# Fitting an antibody to a charged, loop-rich site on a TIGR02450 family Trp-rich protein

This site poses a mixed chemical problem. Several arginines, a lysine and an aspartate sit beside valine, isoleucine and tryptophan, mostly on loops, so a binder must cover greasy side chains while accommodating the charges next door. The target is a TIGR02450 family Trp-rich protein from Bradymonadaceae, possibly just one domain of it, and the binder is an antibody Fv.

Target sequence: MSIQAPHNPKKLMGTQWTAVNVENRRRHWEVIELHLTTDEVLLRAVIDGHTLRVEWRALRNREDWEPGWKK

Starting design: VH: EVQLVESGGGLVQPGGSLRLSCAASGFNFSRYLMHWVRQAPGKGLEWVASIIAIVDEIYYADSVKGRFTISADTSKNTAYLQMNSLRAEDTAVYYCARSPDPRGGSGRLAMDYWGQGTLVTVSS VL: DIQMTQSPSSLSASVGDRVTITCRASQDIGNYLAWYQQKPGKAPKLLIYSATSLQSGVPSRFSGSRSGTDFTLTISSLQPEDFATYYCQQSSDPSDQFTFGQGTKVEIK

Backbone model:
Amino acid sequence: MSIQAPHNPKKLMGTQWTAVNVENRRRHWEVIELHLTTDEVLLRAVIDGHTLRVEWRALRNREDWEPGWKK
Amino acid sequence: EVQLVESGGGLVQPGGSLRLSCAASGFNFSRYLMHWVRQAPGKGLEWVASIIAIVDEIYYADSVKGRFTISADTSKNTAYLQMNSLRAEDTAVYYCARSPDPRGGSGRLAMDYWGQGTLVTVSS
Amino acid sequence: DIQMTQSPSSLSASVGDRVTITCRASQDIGNYLAWYQQKPGKAPKLLIYSATSLQSGVPSRFSGSRSGTDFTLTISSLQPEDFATYYCQQSSDPSDQFTFGQGTKVEIK
């Protein structure tokens, strides 16, 4: 069953993501802030709380991100 | 009050198996990085394995990969270490520890709470 | 793998002395370094996290510092209760390992 990323960036708050290419043990992430004046979101890694600011449409790129917390 | 209580240690022959438990109380451990750290008699600390239960992220030291399995039961707020193919060099006190809540935004991976330890002796 | 080289392996000091323990990482680990105190028969106790930050409830005579890959734990005025073994610990990626230093035993004269 496939899961689609939201098309409305206002619905991204609290969403869960898995990095396809894991770096620094940061596999699982969640959106903790919306910065829509710059078209960005703030992701927080589950393992260590490290934050990453990304343009929100980048979350739809399945080469980089998978929706949900996957194994 | 945060507490971690290890149990399940004992005497076992080489090649044997043993399961350790770490019961957590005073916090819901599912989002915390939980660790097993061991200390052979008269020796230093050695990290063994870690888990974040909510996402089932698991890490092992090279010395135990393929022999030990870390797991968690979030309904019991308890982590486990299944130890198989035990060797004499696995003899140690095994500590359970946790890192601070990562949602505090600090990026801290230090181990802020530790249990009392449980002794595992692997001997003929 | 990242190696943590801790020195000295042991030392003796008097109450009131300034004590310095060092830990060197084999590669850059940023600020991902902690210091622990362990007394005989007890679990380790966290003193310093993120290289320089004092854990809540730890006396202010303990401090940590960093210069590149060299890390230092300092006890400004040694107290009788500071008799213990001290460990550094790193958790920096890409090691995949939460490596500890070998420990420094501090003996009170």

Nothing here is measured in the lab: every structure and every outcome comes from a computed prediction. Antibody residues carry H: or L: for the heavy or light chain, target residues have no prefix, and numbering is sequential along each chain. Each mutant is compared with the working design, the best one so far.

At the outset, CDR-H2 lies against target His28, Val46, Ile47 and Trp69. CDR-H3 meets Arg44 and Asp48, while the light chain engages the loop from Asn24 to Arg26.

## H:Leu109Tyr

Predicted binding is reduced. The leucine, in CDR-H3, packs against Asp48, whereas with tyrosine the complex cannot be modelled reliably. The longer, rigid ring may not fit the space that leucine fills.

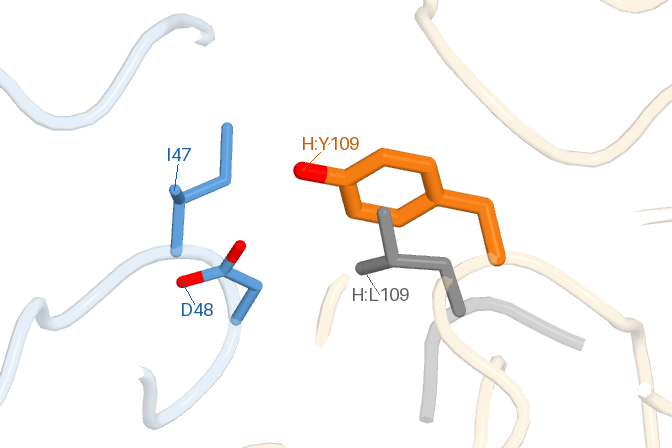
H:Leu109Tyr beside Ile47 and Asp48, with the old side chain gray, the new one orange and target residues blue. These views use one predicted model apiece and draw its polar contacts as dashes; only those that persist from model to model count as bonds in the text.

## H:Leu33Asn, L:Asp96Asn and L:Phe98Pro

This mutant ranks far worse, and its placement is uncertain. H:Leu33 in CDR-H1 only grazes Ile47, but both CDR-L3 residues hold Arg25, L:Asp96 through a backbone hydrogen bond and L:Phe98 through packing. Losing a negative charge and an aromatic ring beside an arginine could be costly, though the three effects cannot be separated.

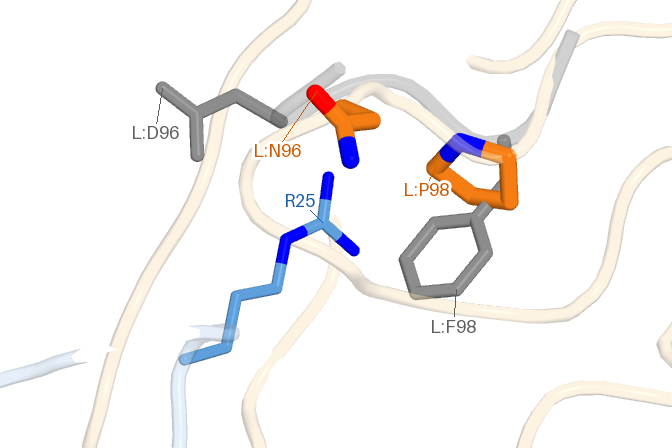
Overlay of L:Asp96Asn and L:Phe98Pro at Arg25.

## H:Gly107Thr

Predicted binding is improved, and this becomes the working design. The glycine makes a backbone-to-backbone hydrogen bond with Asp48, while the threonine has no lasting target contact. Its CDR-H3 neighbors gain instead: H:Pro102 packs against Ile47, and H:Ser106 bonds to the Asp48 backbone. A branched residue in place of flexible glycine probably favors a loop shape that fits better.

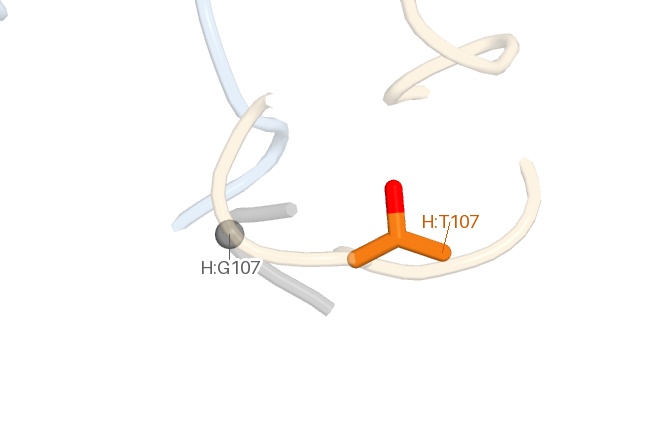
Overlay of H:Gly107Thr, with no target residue near enough to draw.

## H:Glu57Gln, H:Leu109Gly and L:Asp93Tyr

Together these rank worse. In CDR-H2, H:Gln57 trades the glutamate's hydrogen bond and packing with His28 for a bond to the Arg25 backbone. H:Gly109 has no side chain to cover Ile47 and Asp48. In CDR-L3, L:Tyr93 still packs against Asn24 but gives up the aspartate's bond to that backbone and its contact with Arg25. The new H:Pro102 and H:Ser106 contacts also vanish, so the damage is spread widely.

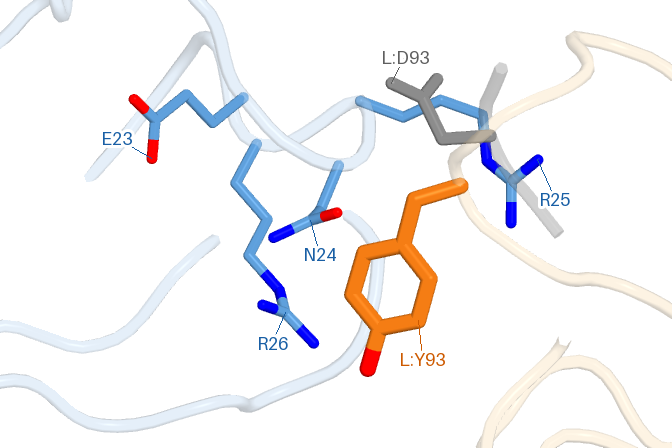
L:Asp93Tyr beside Asn24, Arg25 and Arg26.

## H:Tyr59Gly, L:Asp93Glu and L:Phe98Lys

Predicted binding falls sharply, leaving no trustworthy model of the complex. All three original residues touch Arg25, and H:Tyr59 in CDR-H2 also covers Ile47. Removing two rings and bringing a lysine toward the arginine seems a likelier cause than lengthening the acid.

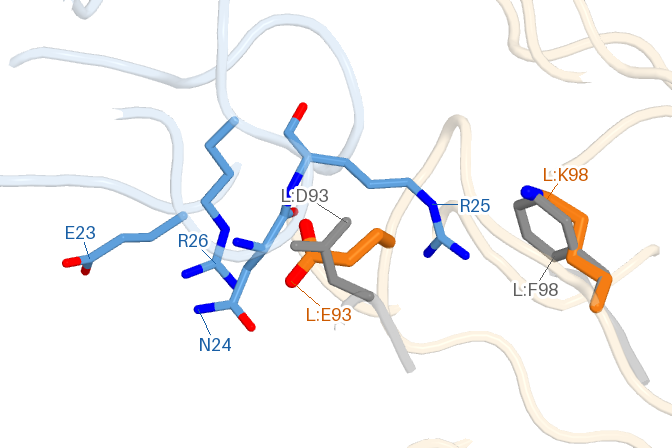
Overlay of L:Asp93Glu and L:Phe98Lys near Asn24, Arg25 and Arg26.

## H:Arg103Glu

The charge reversal ranks far worse. An acid facing Arg44 looks attractive on paper, but the CDR-H3 arginine packs against that residue, and the shorter glutamate hardly reaches it. H:Glu57 packing on His28 is lost too, as are the H:Pro102 contact with Ile47 and the H:Ser106 bond. Reach and packing appear to matter more here than opposite charge.

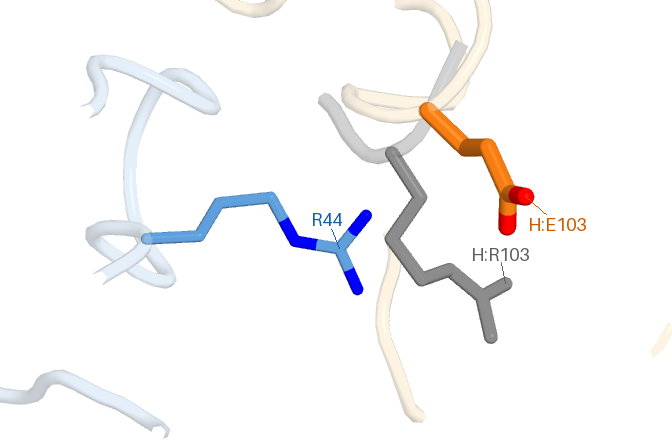
H:Arg103Glu next to Arg44.

## H:Val55Trp, H:Tyr59Trp and L:Ser91Glu

A large drop in predicted binding follows, with no dependable arrangement of the partners. H:Val55 in CDR-H2 nestles among His28, Val46 and Trp69, H:Tyr59 covers Arg25 and Ile47, and L:Ser91 in CDR-L3 makes a backbone hydrogen bond to Arg25. Every replacement is bigger, so crowding is plausible at any of the three.

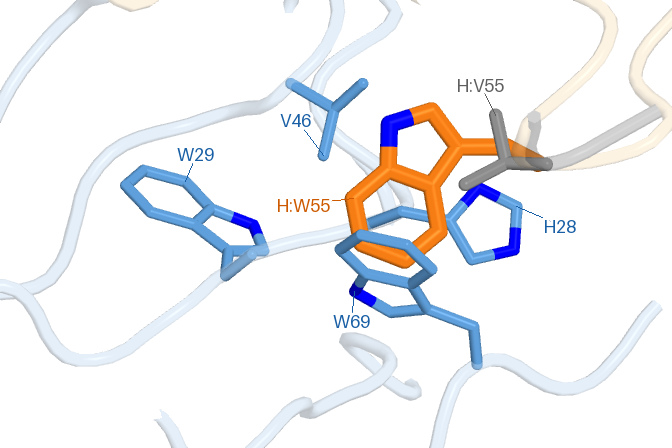
Overlay of H:Val55Trp among His28, Val46 and Trp69.

## H:Asn28Asp, H:Thr107Ser and L:Ser92Leu

The mutant ranks worse. Neither residue at H:28, in CDR-H1, keeps contact with the target. H:Ser107 recovers the backbone bond to Asp48, but H:Pro102 leaves Ile47. In CDR-L3, L:Leu92 loses the serine's backbone bond to Arg25 and only brushes that loop, which may prefer a polar neighbor.

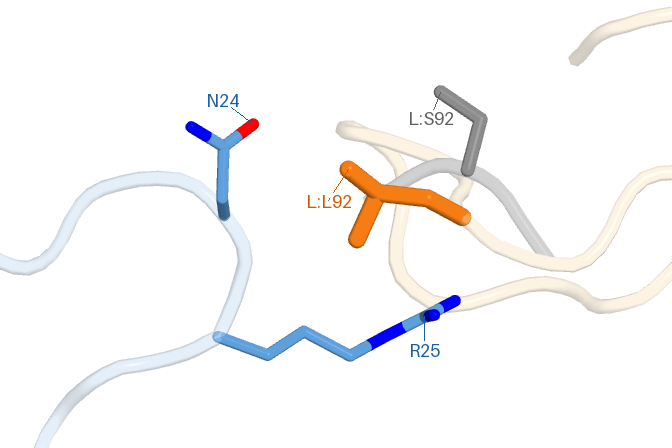
L:Ser92Leu beside Asn24 and Arg25.

## H:Val55Tyr

On its own, this mutation greatly reduces predicted binding. Valine's packing with His28, Val46 and Trp69 gives way to an uncertain placement of the antibody. Taken with the earlier tryptophan, this suggests a recess too small for an aromatic ring.

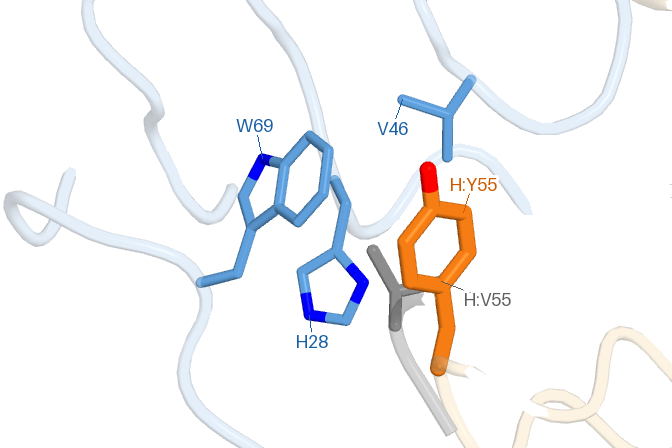
H:Val55Tyr among His28, Val46 and Trp69.

## H:Pro102Lys

Lysine ranks far worse and yields no reliable complex. The proline packs against Ile47 and Asp48 while restraining the CDR-H3 backbone. A possible salt bridge to Asp48 apparently cannot replace that compact, rigid fit.

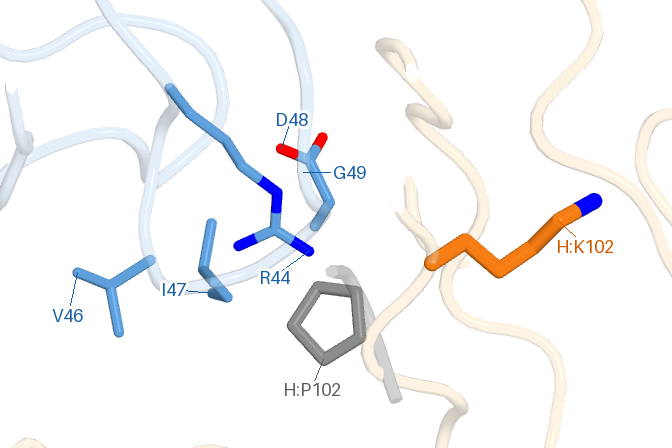
H:Pro102Lys near Val46, Ile47 and Asp48.

## H:Ser106Asp and L:Asp93Val

The pair ranks better and is carried forward. H:Asp106 exchanges the serine's bond to the Asp48 backbone for one to His50, despite sitting near the like charge of Asp48. L:Val93 keeps only the packing on Asn24. New backbone bonds run from H:Thr107 to Asp48 and from L:Ser95 to Arg25, while H:Ile52 and H:Pro102 slip off Ile47. The added hydrogen bonds may outweigh the losses, but neither mutation is tested alone.

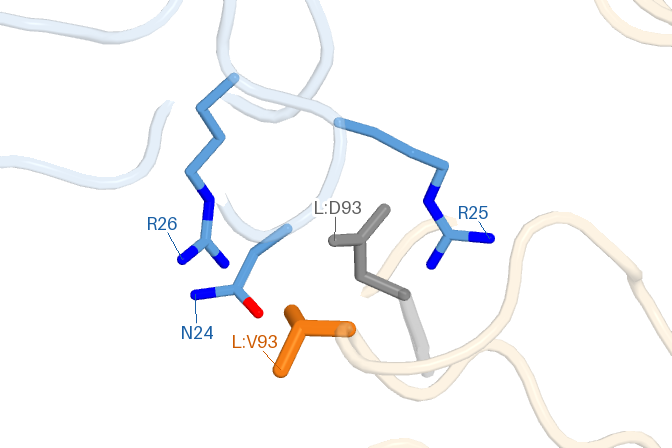
Overlay of L:Asp93Val beside Asn24, Arg25 and Arg26.

## H:Arg31His, L:Ser92Gln and L:Val93Asp

Predicted binding is improved, making this the working design. In CDR-H1, H:Arg31 forms a salt bridge with Glu30 but also sits near the positive Arg44, and histidine gives up both. L:Gln92 bonds to Asn24 in place of the serine's backbone bond to Arg25, and the restored L:Asp93 just grazes Arg25. Packing is gained by H:Ile52 on Ile47, H:Asp106 on His50 and L:Asp96 on Arg25, although the L:Ser95 bond goes. Less repulsion and closer packing could both contribute.

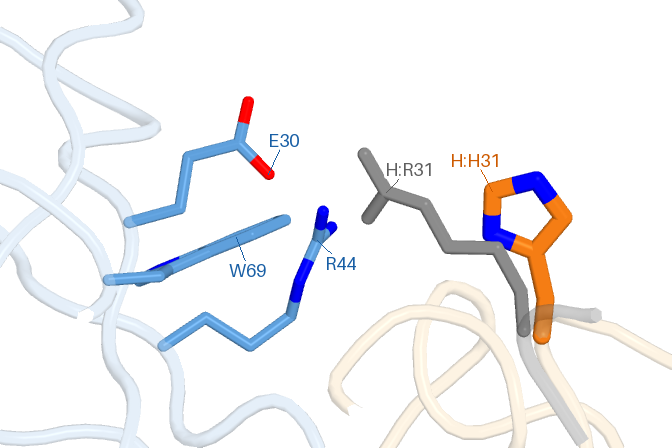
H:Arg31His near Glu30, Arg44 and Trp69.

## L:Tyr32Lys

Here predicted binding is reduced. The CDR-L1 tyrosine hydrogen-bonds to Arg26, whereas lysine sets a positive charge beside it, which is probably repulsive. H:Leu109 picks up Arg25, but H:Asp106 lets go of His50 and H:Ile52 of Ile47.

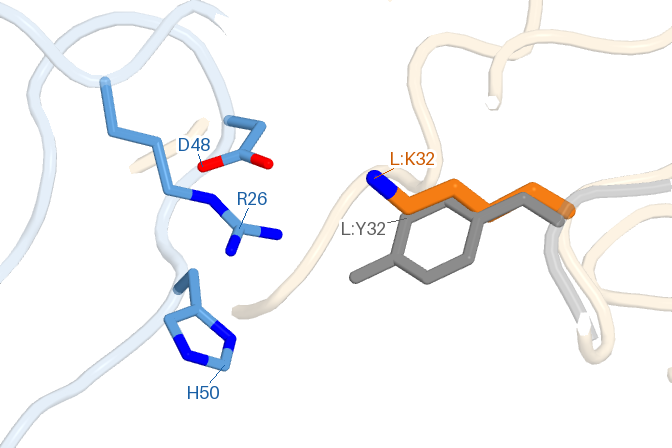
L:Tyr32Lys near Arg26, Asp48 and His50.

## H:Ile52Thr, H:Tyr59Gln and H:Arg103Asp

This combination ranks far worse, with no well-defined complex. The original side chains pack against Val46 and Ile47, Arg25 and Ile47, and Arg44, respectively. Smaller polar replacements probably strip away too much contact surface, and an acid at H:103 has already fared badly alone.

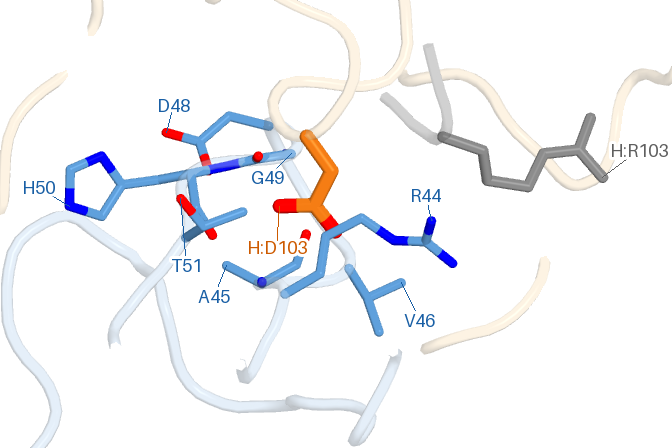
Overlay of H:Arg103Asp near Arg44, Val46 and Asp48.

## H:Gly105Tyr and H:Leu109Arg

Predicted binding is greatly reduced, and the antibody's position becomes uncertain. H:Gly105 skims Asp48 and Gly49, while H:Leu109 covers Ile47 and Asp48. The ring could distort CDR-H3, or the arginine could be a poor partner for the nonpolar Ile47.

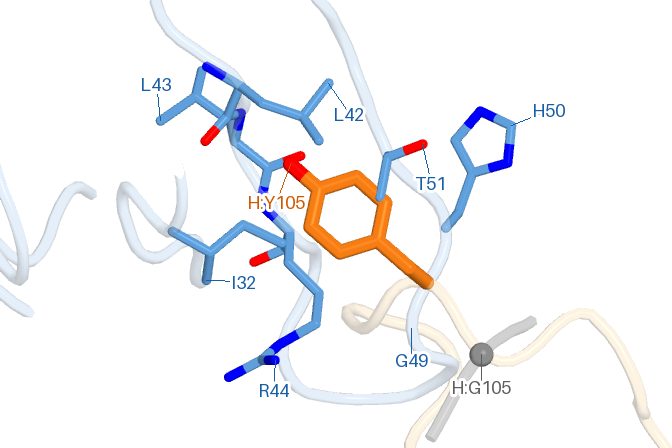
Overlay of H:Gly105Tyr near Arg44, Gly49 and His50.

## H:Arg103Asp and L:Gln92Tyr

These two rank far worse and give no credible placement. The arginine that packs against Arg44 and the glutamine that bonds to Asn24 are removed together. The earlier glutamate makes the acid a suspect, but the tyrosine's share is unknown.

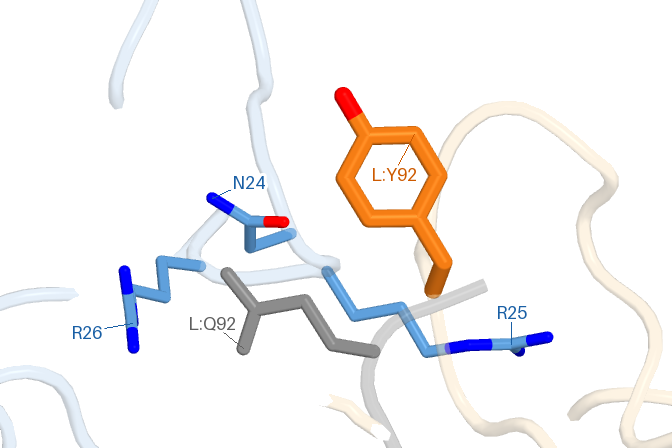
L:Gln92Tyr beside Asn24, Arg25 and Arg26.

## H:Pro102Thr and H:Leu109Tyr

Predicted binding drops steeply, without a reliable model to inspect. In the working design the proline packs against Val46 and Asp48, and the leucine against Ile47 and Asp48. Tyrosine is already unfavorable alone, and losing the proline's rigidity may add to the harm.

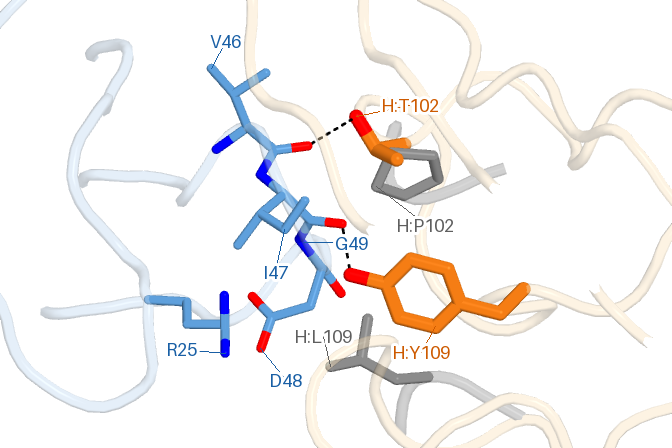
H:Pro102Thr and H:Leu109Tyr around Val46, Ile47 and Asp48.

## The final design

The best design overall carries H:Arg31His, H:Ser106Asp, H:Gly107Thr and L:Ser92Gln, with L:93 back at its original aspartate. It ranks far better than the start, and its interface is predicted with confidence.

Final sequence: VH: EVQLVESGGGLVQPGGSLRLSCAASGFNFSHYLMHWVRQAPGKGLEWVASIIAIVDEIYYADSVKGRFTISADTSKNTAYLQMNSLRAEDTAVYYCARSPDPRGGDTRLAMDYWGQGTLVTVSS VL: DIQMTQSPSSLSASVGDRVTITCRASQDIGNYLAWYQQKPGKAPKLLIYSATSLQSGVPSRFSGSRSGTDFTLTISSLQPEDFATYYCQQSQDPSDQFTFGQGTKVEIK

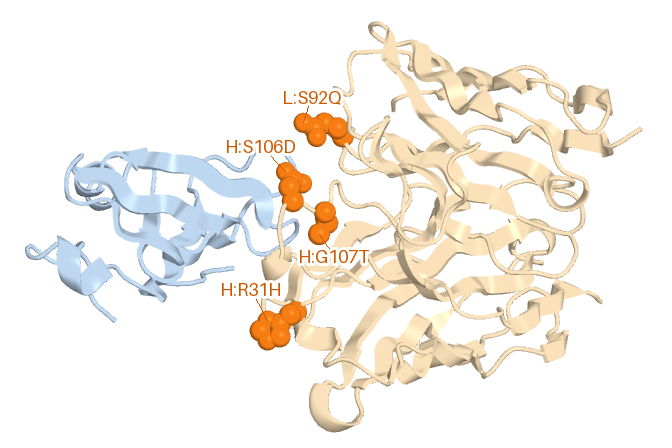
The whole final complex, with the target pale blue, the binder pale orange and side chains that differ from the start as orange spheres.

## What this target wants from a binder

The predictions favor compact nonpolar side chains over Val46, Ile47 and Trp69, supplied by H:Leu33, H:Ile52, H:Ile54, H:Val55, H:Pro102 and H:Leu109. Single mutations argue against an aromatic ring at H:55 or H:109, and against lysine at H:102.

Around that core, the modelled interface uses polar partners: H:Glu57 for His28, H:Asp106 for His50, H:Asp56 for Lys71, L:Gln92 for Asn24 and L:Tyr32 for Arg26. Arg25 is held by packing from H:Tyr59 and L:Asp96 and by backbone bonds from L:Ser91 and L:Asp96. Threonine is favored over glycine at H:107, probably for loop shape. It is the only gain traced to a single mutation, so the other retained changes are supported only in combination.

Finally, the predictions discourage choosing residues by charge alone. A lysine beside Arg26 is best avoided, yet opposite Arg44 they prefer the long side chain of H:Arg103 to an acid.